User: The target is L-2-amino-thiazoline-4-carboxylic acid hydrolase from Eubacteriales.

Target sequence: MYDTHYFTLHKTCPCQIDNEVVRKTKEIFNKSSCLTDFVAEMQNQQIIGRLISYDKETNTIFIHKRYACECGGGHPQNKTRIGERCHCGHYNHSTAYCPKYYCKCGAEFFRPVFAPLFGEDILIEPYKTVLSGDDECIIAIRINEREAI

Starting minibinder: QPVRAADVSPALREYLDRELLGFWQEFEREAEELLARNGDLAAFRALRQGYHDELQRRIAELVRRFQ

Co-folded model of the target and the binder:
Amino acid sequence: MYDTHYFTLHKTCPCQIDNEVVRKTKEIFNKSSCLTDFVAEMQNQQIIGRLISYDKETNTIFIHKRYACECGGGHPQNKTRIGERCHCGHYNHSTAYCPKYYCKCGAEFFRPVFAPLFGEDILIEPYKTVLSGDDECIIAIRINEREAI
Amino acid sequence: QPVRAADVSPALREYLDRELLGFWQEFEREAEELLARNGDLAAFRALRQGYHDELQRRIAELVRRFQ
Repeated sequence: MYDTHYFTLHKTCPCQIDNEVVRKTKEIFNKSSCLTDFVAEMQNQQIIGRLISYDKETNTIFIHKRYACECGGGHPQNKTRIGERCHCGHYNHSTAYCPKYYCKCGAEFFRPVFAPLFGEDILIEPYKTVLSGDDECIIAIRINEREAI
Repeated sequence: QPVRAADVSPALREYLDRELLGFWQEFEREAEELLARNGDLAAFRALRQGYHDELQRRIAELVRRFQ
């Protein structure tokens, strides 16, 4: 029960998600009858990420980042540069290996969007990261799971 | 010379992720303590940079051991 721990780490990201993204997400969620429809409309309106999808079997929302950076590229205006190189200012990385969980702050960037919908301590984690060898960065919102201590 | 992400096989990635988990947990604990005391972004960035530098050294050693 240390959800404030993850919020604290989020506050250290130099980027802040746009409050308009938070507002629009709430609107779409409140109008949707199920998670499948919610995520489909999020994708249709291009609210977050290059792609957003929902996997019903694992009850997980996947956000495919527009480009690899410390904030994850969730801003609509960040439509360029999807590549193998990380643009994160915290690590100043380009191609050096970094374990997936070191990108937790980039996952926490999205907490203000999903915490109001699913709970303050919802598990949000890096699923794929370019610095650990993947082709792209993907964040997982694990709706039925909670952050450990 | 940093180990490049493109040069890490799936098997090596699993090994590294397993061997470095404790190091990451140590960073999380120290970062939490630092931010709880003061929330100073500059101090947090300095802490994070020190852990990143040590991380790269440990990765190089682990890669040598994996081979």

Expert: All structures and binding outcomes here are predicted, not measured.

User: How would you categorise binder edits L16R and R48G? L16 rests against target Y97, and R48 hydrogen-bonds to target H90 and Y91.

Expert: Strongly affinity-reducing, by prediction. No reliable pose emerges. Charge beside the aromatic ring and helix-weakening glycine could each be responsible.

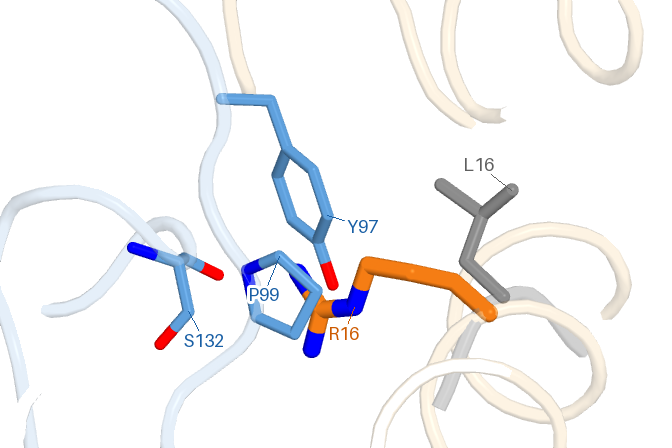
L16R overlaid on the earlier pose, with the old side chain gray, the new one orange, and target Y97, P99 and S132 blue. Here and below, any dashes link polar atoms that lie close in one sampled model; some don't hold up in repeat predictions, and the text doesn't count them.

User: Is binding lost with R13Y, W24K and F44Q? R13 salt-bridges target D134, W24 meets target Y101 and Y102, and F44 meets target L9 and T12.

Expert: Yes, predicted binding declines. The pose is uncertain, but removing a charge pair and two aromatic contacts plausibly costs grip.

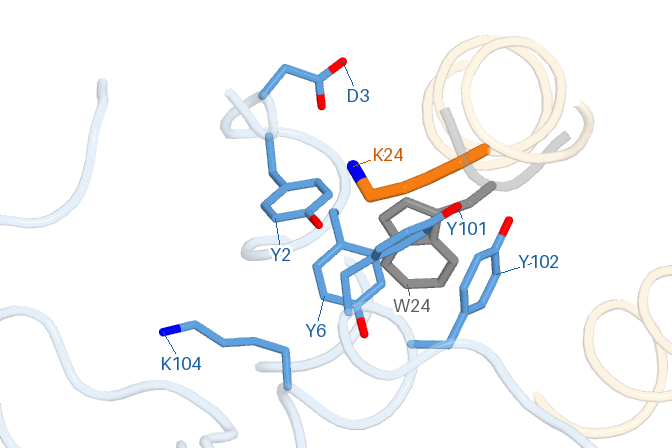
W24K with target Y101 and Y102.

User: Report the expected outcome of L16K and R48Q, again replacing contacts with target Y97, H90 and Y91.

Expert: Likely greatly impaired relative to the running best, with no dependable pose. Position 16 may need a nonpolar side chain, though R48 changes too.

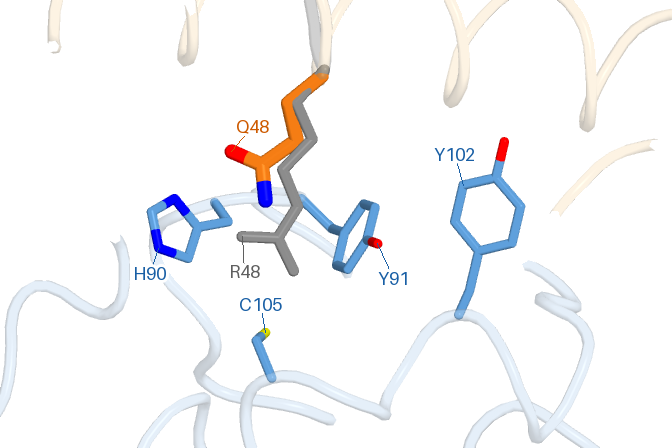
R48Q overlaid on the earlier pose, with target H90 and Y91.

User: Do F27I and F44Y make a weaker binder? F27 grazes target Y102, while F44 lies against target L9 and T12.

Expert: Not weaker, just about equivalent in prediction, so neither is kept. Binder I27 has no stable contact, and Y44 only brushes target L9 and T12, suggesting some tolerance here.

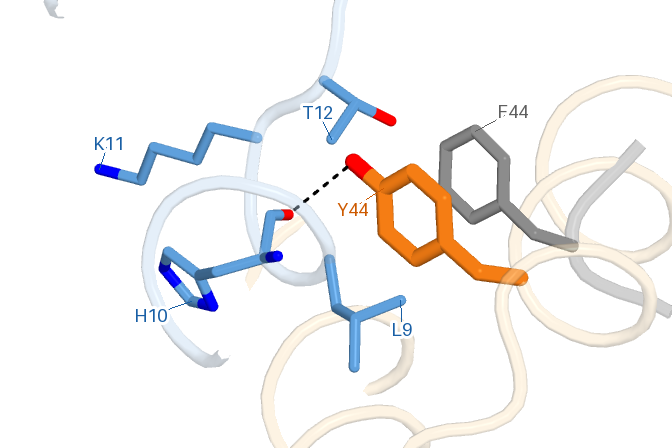
F44Y with target L9 and T12.

User: Describe L20F, L21R and L55P. L20 and L55 touch target P99, L55 also touches target Y102, and the L20 and L21 backbones hydrogen-bond to target Y101.

Expert: Comparable, as modelled, so the start remains the running best. Binder F20 keeps target P99, P55 keeps target Y102, and R21 meets target Y101 and salt-bridges target E125. That charge pair may offset proline's usual cost to a helix.

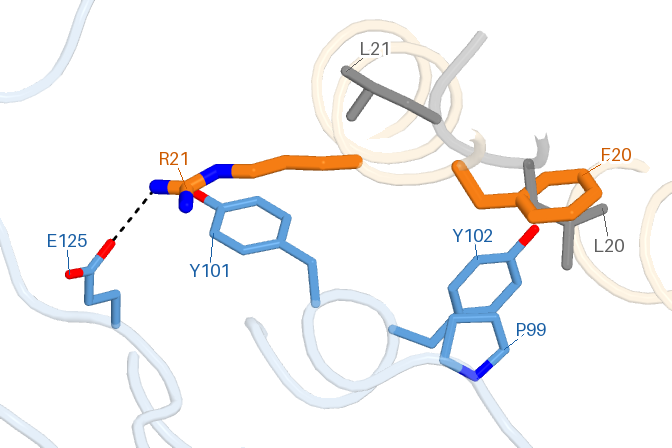
L21R and L20F with target P99, Y101 and E125.

User: Should L41F, H52F and I59E keep, gain or lose binding? The old residues touch target T12, Y91 and Y97, respectively.

Expert: They are likely to lose much of it. No trustworthy pose results. Glutamate may be poorly suited to covering target Y97, though its effect isn't isolated.

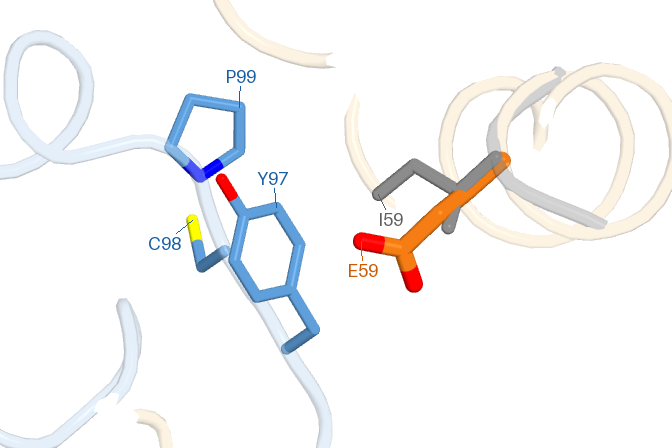
I59E overlaid on the earlier pose, with target Y97 and P99.

User: Categorise L16H, E28Q and E32L. L16 contacts target Y97, E28 skims target H5 and L9, and E32 hydrogen-bonds to that histidine.

Expert: Predicted to be sharply affinity-reducing, with the pose unresolved. Another polar replacement for binder L16 accompanies a loss, supporting a nonpolar role.

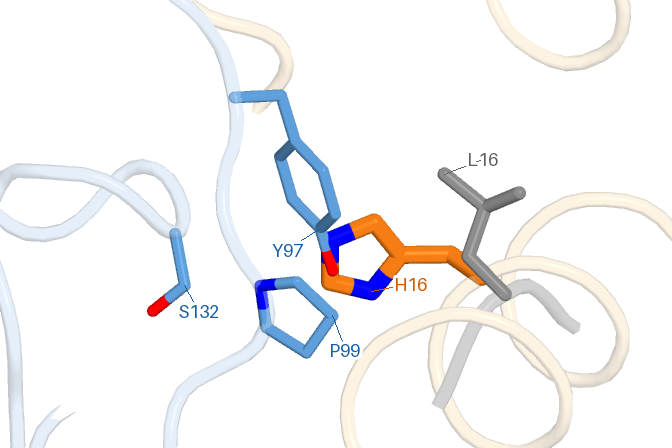
L16H overlaid on the earlier pose, with target Y97 and P99.

User: Is binding lost with D17V, F23V and I59Q? D17 hydrogen-bonds to target Y97 and, through its backbone, Y101. F23 grazes target Y102, and I59 leans on target Y97.

Expert: Yes, computed binding falls steeply, leaving no reliable pose. Two edits alter partners of target Y97, perhaps spoiling both its hydrogen bond and its nonpolar cover.

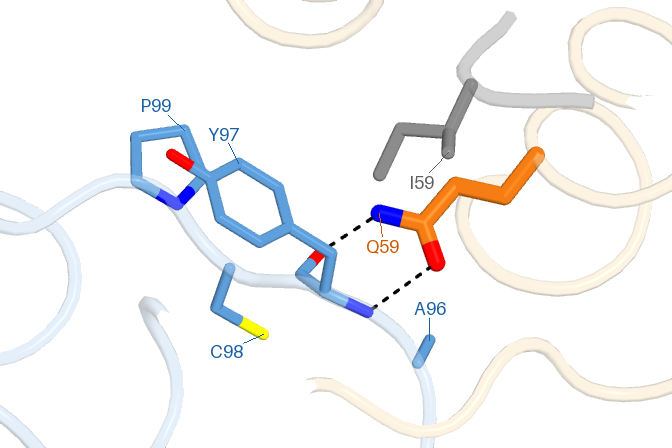
I59Q with target A96, Y97 and P99.

User: What is expected of A11E, R48F and R57A? Only R48 has steady contacts, with target H90 and Y91.

Expert: Likely greatly improved, making this the running best. Binder F48 packs against both rings, plausibly a good aromatic fit. Binder E11 and A57 make no lasting contact but could contribute indirectly.

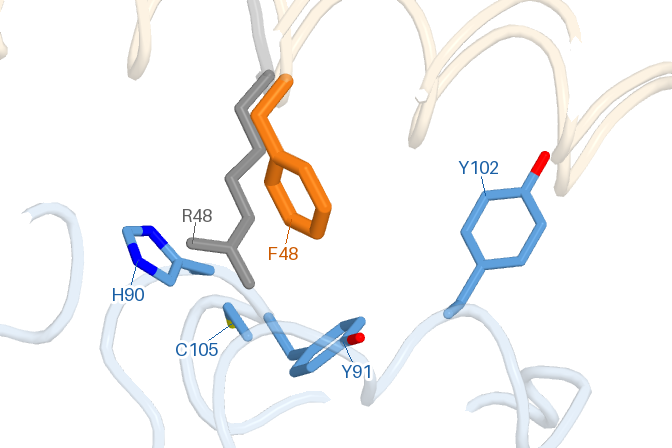
R48F with target H90 and Y91.

User: Do R4N, F44Y and F48R weaken that binder? R4 brushes target T95 through Y97, F44 touches target T12 and H90, and F48 touches target H90 and Y91.

Expert: It is predicted stronger, in fact, and all three carry forward. Binder N4 hydrogen-bonds to target T95, and Y44 keeps target T12. The restored R48 meets target H90 and Y102, bonding to the latter's backbone. These new bonds may help, but arginine's advantage over phenylalanine isn't isolated.

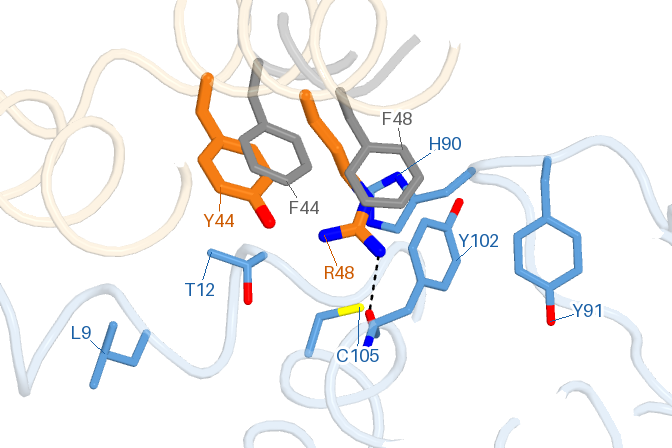
F48R and F44Y with target T12, H90 and Y102.

User: Sum up Y44F and L55N. Y44 sits against target T12, and L55 against target P99 and Y102.

Expert: A large predicted decline. The binder shifts, with F44 touching target L9 and T12 and N55 merely skimming target Y97 and C98. Binder Q56 loses its bond to the target backbone. Asparagine is probably too polar for leucine's niche.

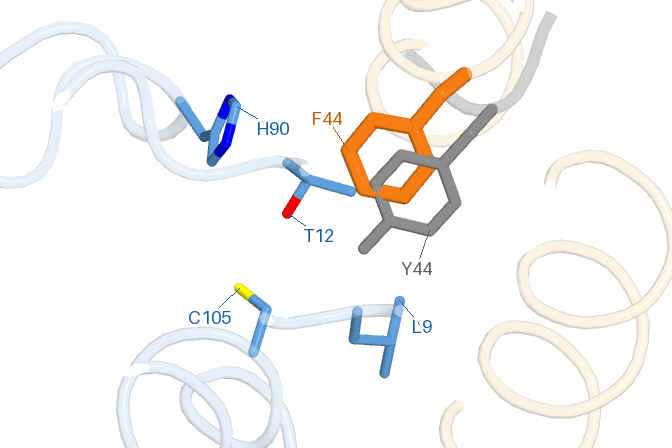
Y44F with target L9 and T12.

User: Would E32D and H52S keep, gain or lose binding? E32 hydrogen-bonds to target H5, while H52 touches target Y91 and hydrogen-bonds to target Y102.

Expert: Likely gain, and this variant becomes the running best. Binder D32 only grazes target H5, as S52 does target Y102. The contacts don't explain the improvement.

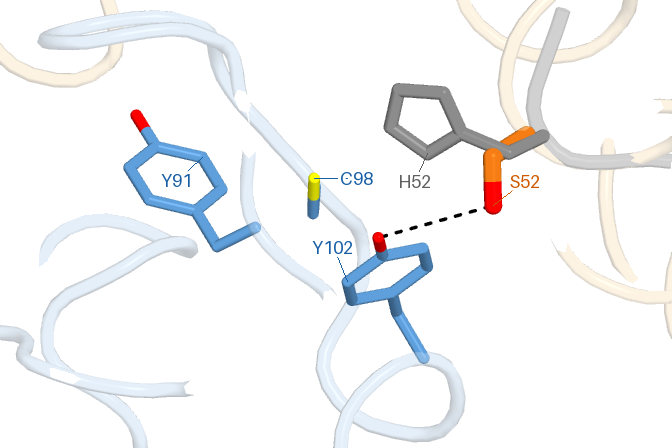
H52S with target Y91 and Y102.

User: Categorise P2L, Y44F and I59T. P2 brushes target A96, Y44 contacts target T12, and I59 contacts target Y97.

Expert: Affinity-reducing, as computed. Binder L2 rests on target A96, F44 moves to target H5, and T59 still reaches target Y97. Threonine may cover that ring less well, and binder W24 also loses its bond to the target Y101 backbone.

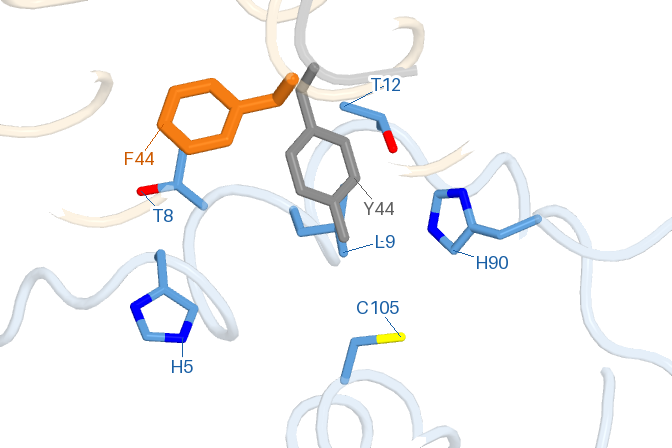
Y44F with target H5 and T12.

User: Is binding lost with P2I, R48M and Q49M? P2 skims target A96, R48 engages target H90 and Y102, and Q49 has no steady partner.

Expert: Yes, predicted binding drops sharply. In a shifted pose, binder I2 meets target Y6 and A96, while the methionines only brush the target helix around L9. Losing arginine's anchoring, with no ring to replace it, may let the binder slide.

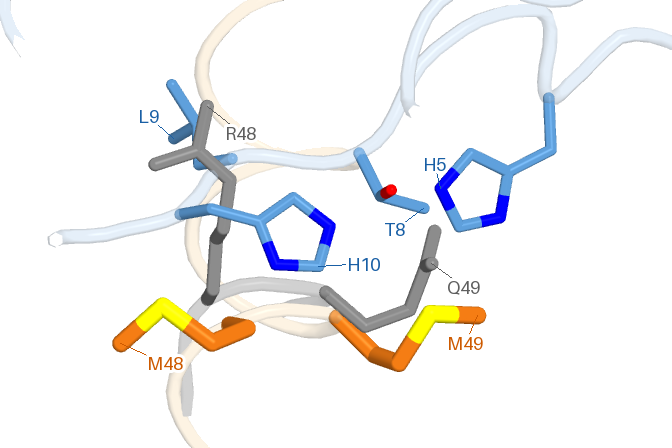
R48M and Q49M with target T8, L9 and H10, the old binder overlaid on the new pose.

User: Report the expected outcome of V3F, V8F and L35W. V3 pairs backbones with target Y97, V8 touches that residue, and L35 grazes target H5, L9 and T12.

Expert: Likely impaired. Binder W35 spreads along the target helix and hydrogen-bonds to its T8, while F8 keeps target Y97. But binder F3 now pairs with target A96, and binder A5 loses its bond to target T95. Disturbed loop pairing may outweigh the added packing.

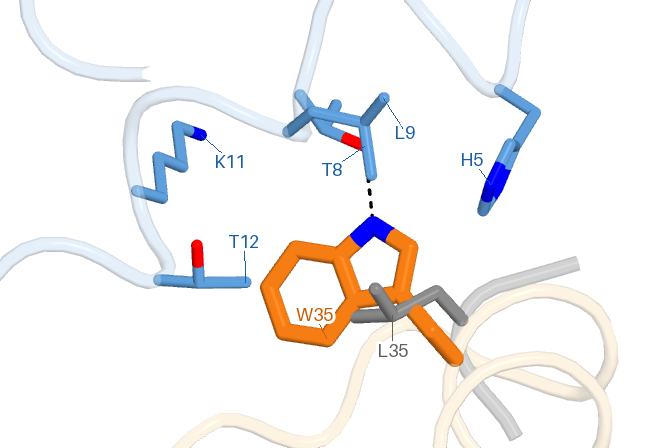
L35W with target H5, T8, K11 and T12.

User: Do A6L and L55Y make a weaker binder? A6 has no stable contact, and L55 lies against target P99 and Y102.

Expert: Yes, far weaker by prediction. Binder L6 finds no partner, and Y55 retains only target P99 as the pose moves. Tyrosine is probably too bulky here.

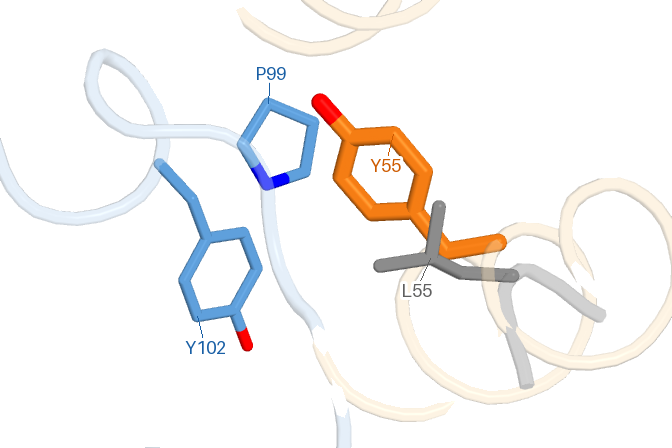
L55Y with target P99 and Y102.

User: Briefly describe V3Q, N4T and L16Y. V3 pairs backbones with target Y97, N4 now just brushes target T95 and Y97, and L16 rests on the latter.

Expert: A steep predicted decline, with no credible pose. Position 16 may need leucine's size and nonpolar character, though the loop edits could also matter.

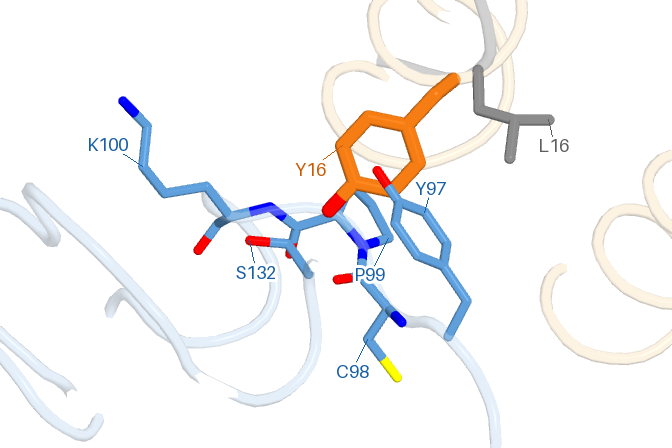
L16Y overlaid on the earlier pose, with target Y97 and P99.

User: Which design is best overall?

Expert: The one carrying R4N, A11E, E32D, F44Y, H52S and R57A. It is predicted to bind far better than the start, with a confidently modelled interface.

Its sequence: QPVNAADVSPELREYLDRELLGFWQEFEREADELLARNGDLAAYRALRQGYSDELQARIAELVRRFQ

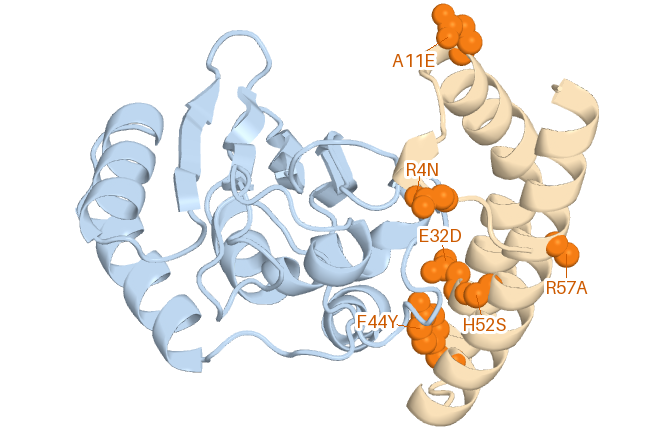
The final complex, with the target pale blue, the binder pale orange and side chains differing from the start as orange spheres.

User: What does this target want from a binder?

Expert: The predictions favor surrounding target Y97 with the binder's aliphatic V8, L16 and I59, plus hydrogen bonds from D17 and Q56. The binder's V3 and A5 backbones pair with the target loop, and R13 salt-bridges target D134. Target P99, Y101 and Y102 take nonpolar cover from binder L20, L21, W24 and L55, although a variant with F20, R21 and P55 is tolerated.

They also favor arginine or phenylalanine at binder position 48, beside target H90, and perhaps tyrosine at 44, against target T12. Short side chains suffice at binder positions 32 and 52.

They disfavor polar or charged replacements at binder positions 16 and 59, asparagine or tyrosine at 55, glycine, glutamine or methionine at 48, and possibly bulky rings at 3 and 8. Since every variant combines edits, each single-position preference remains an inference.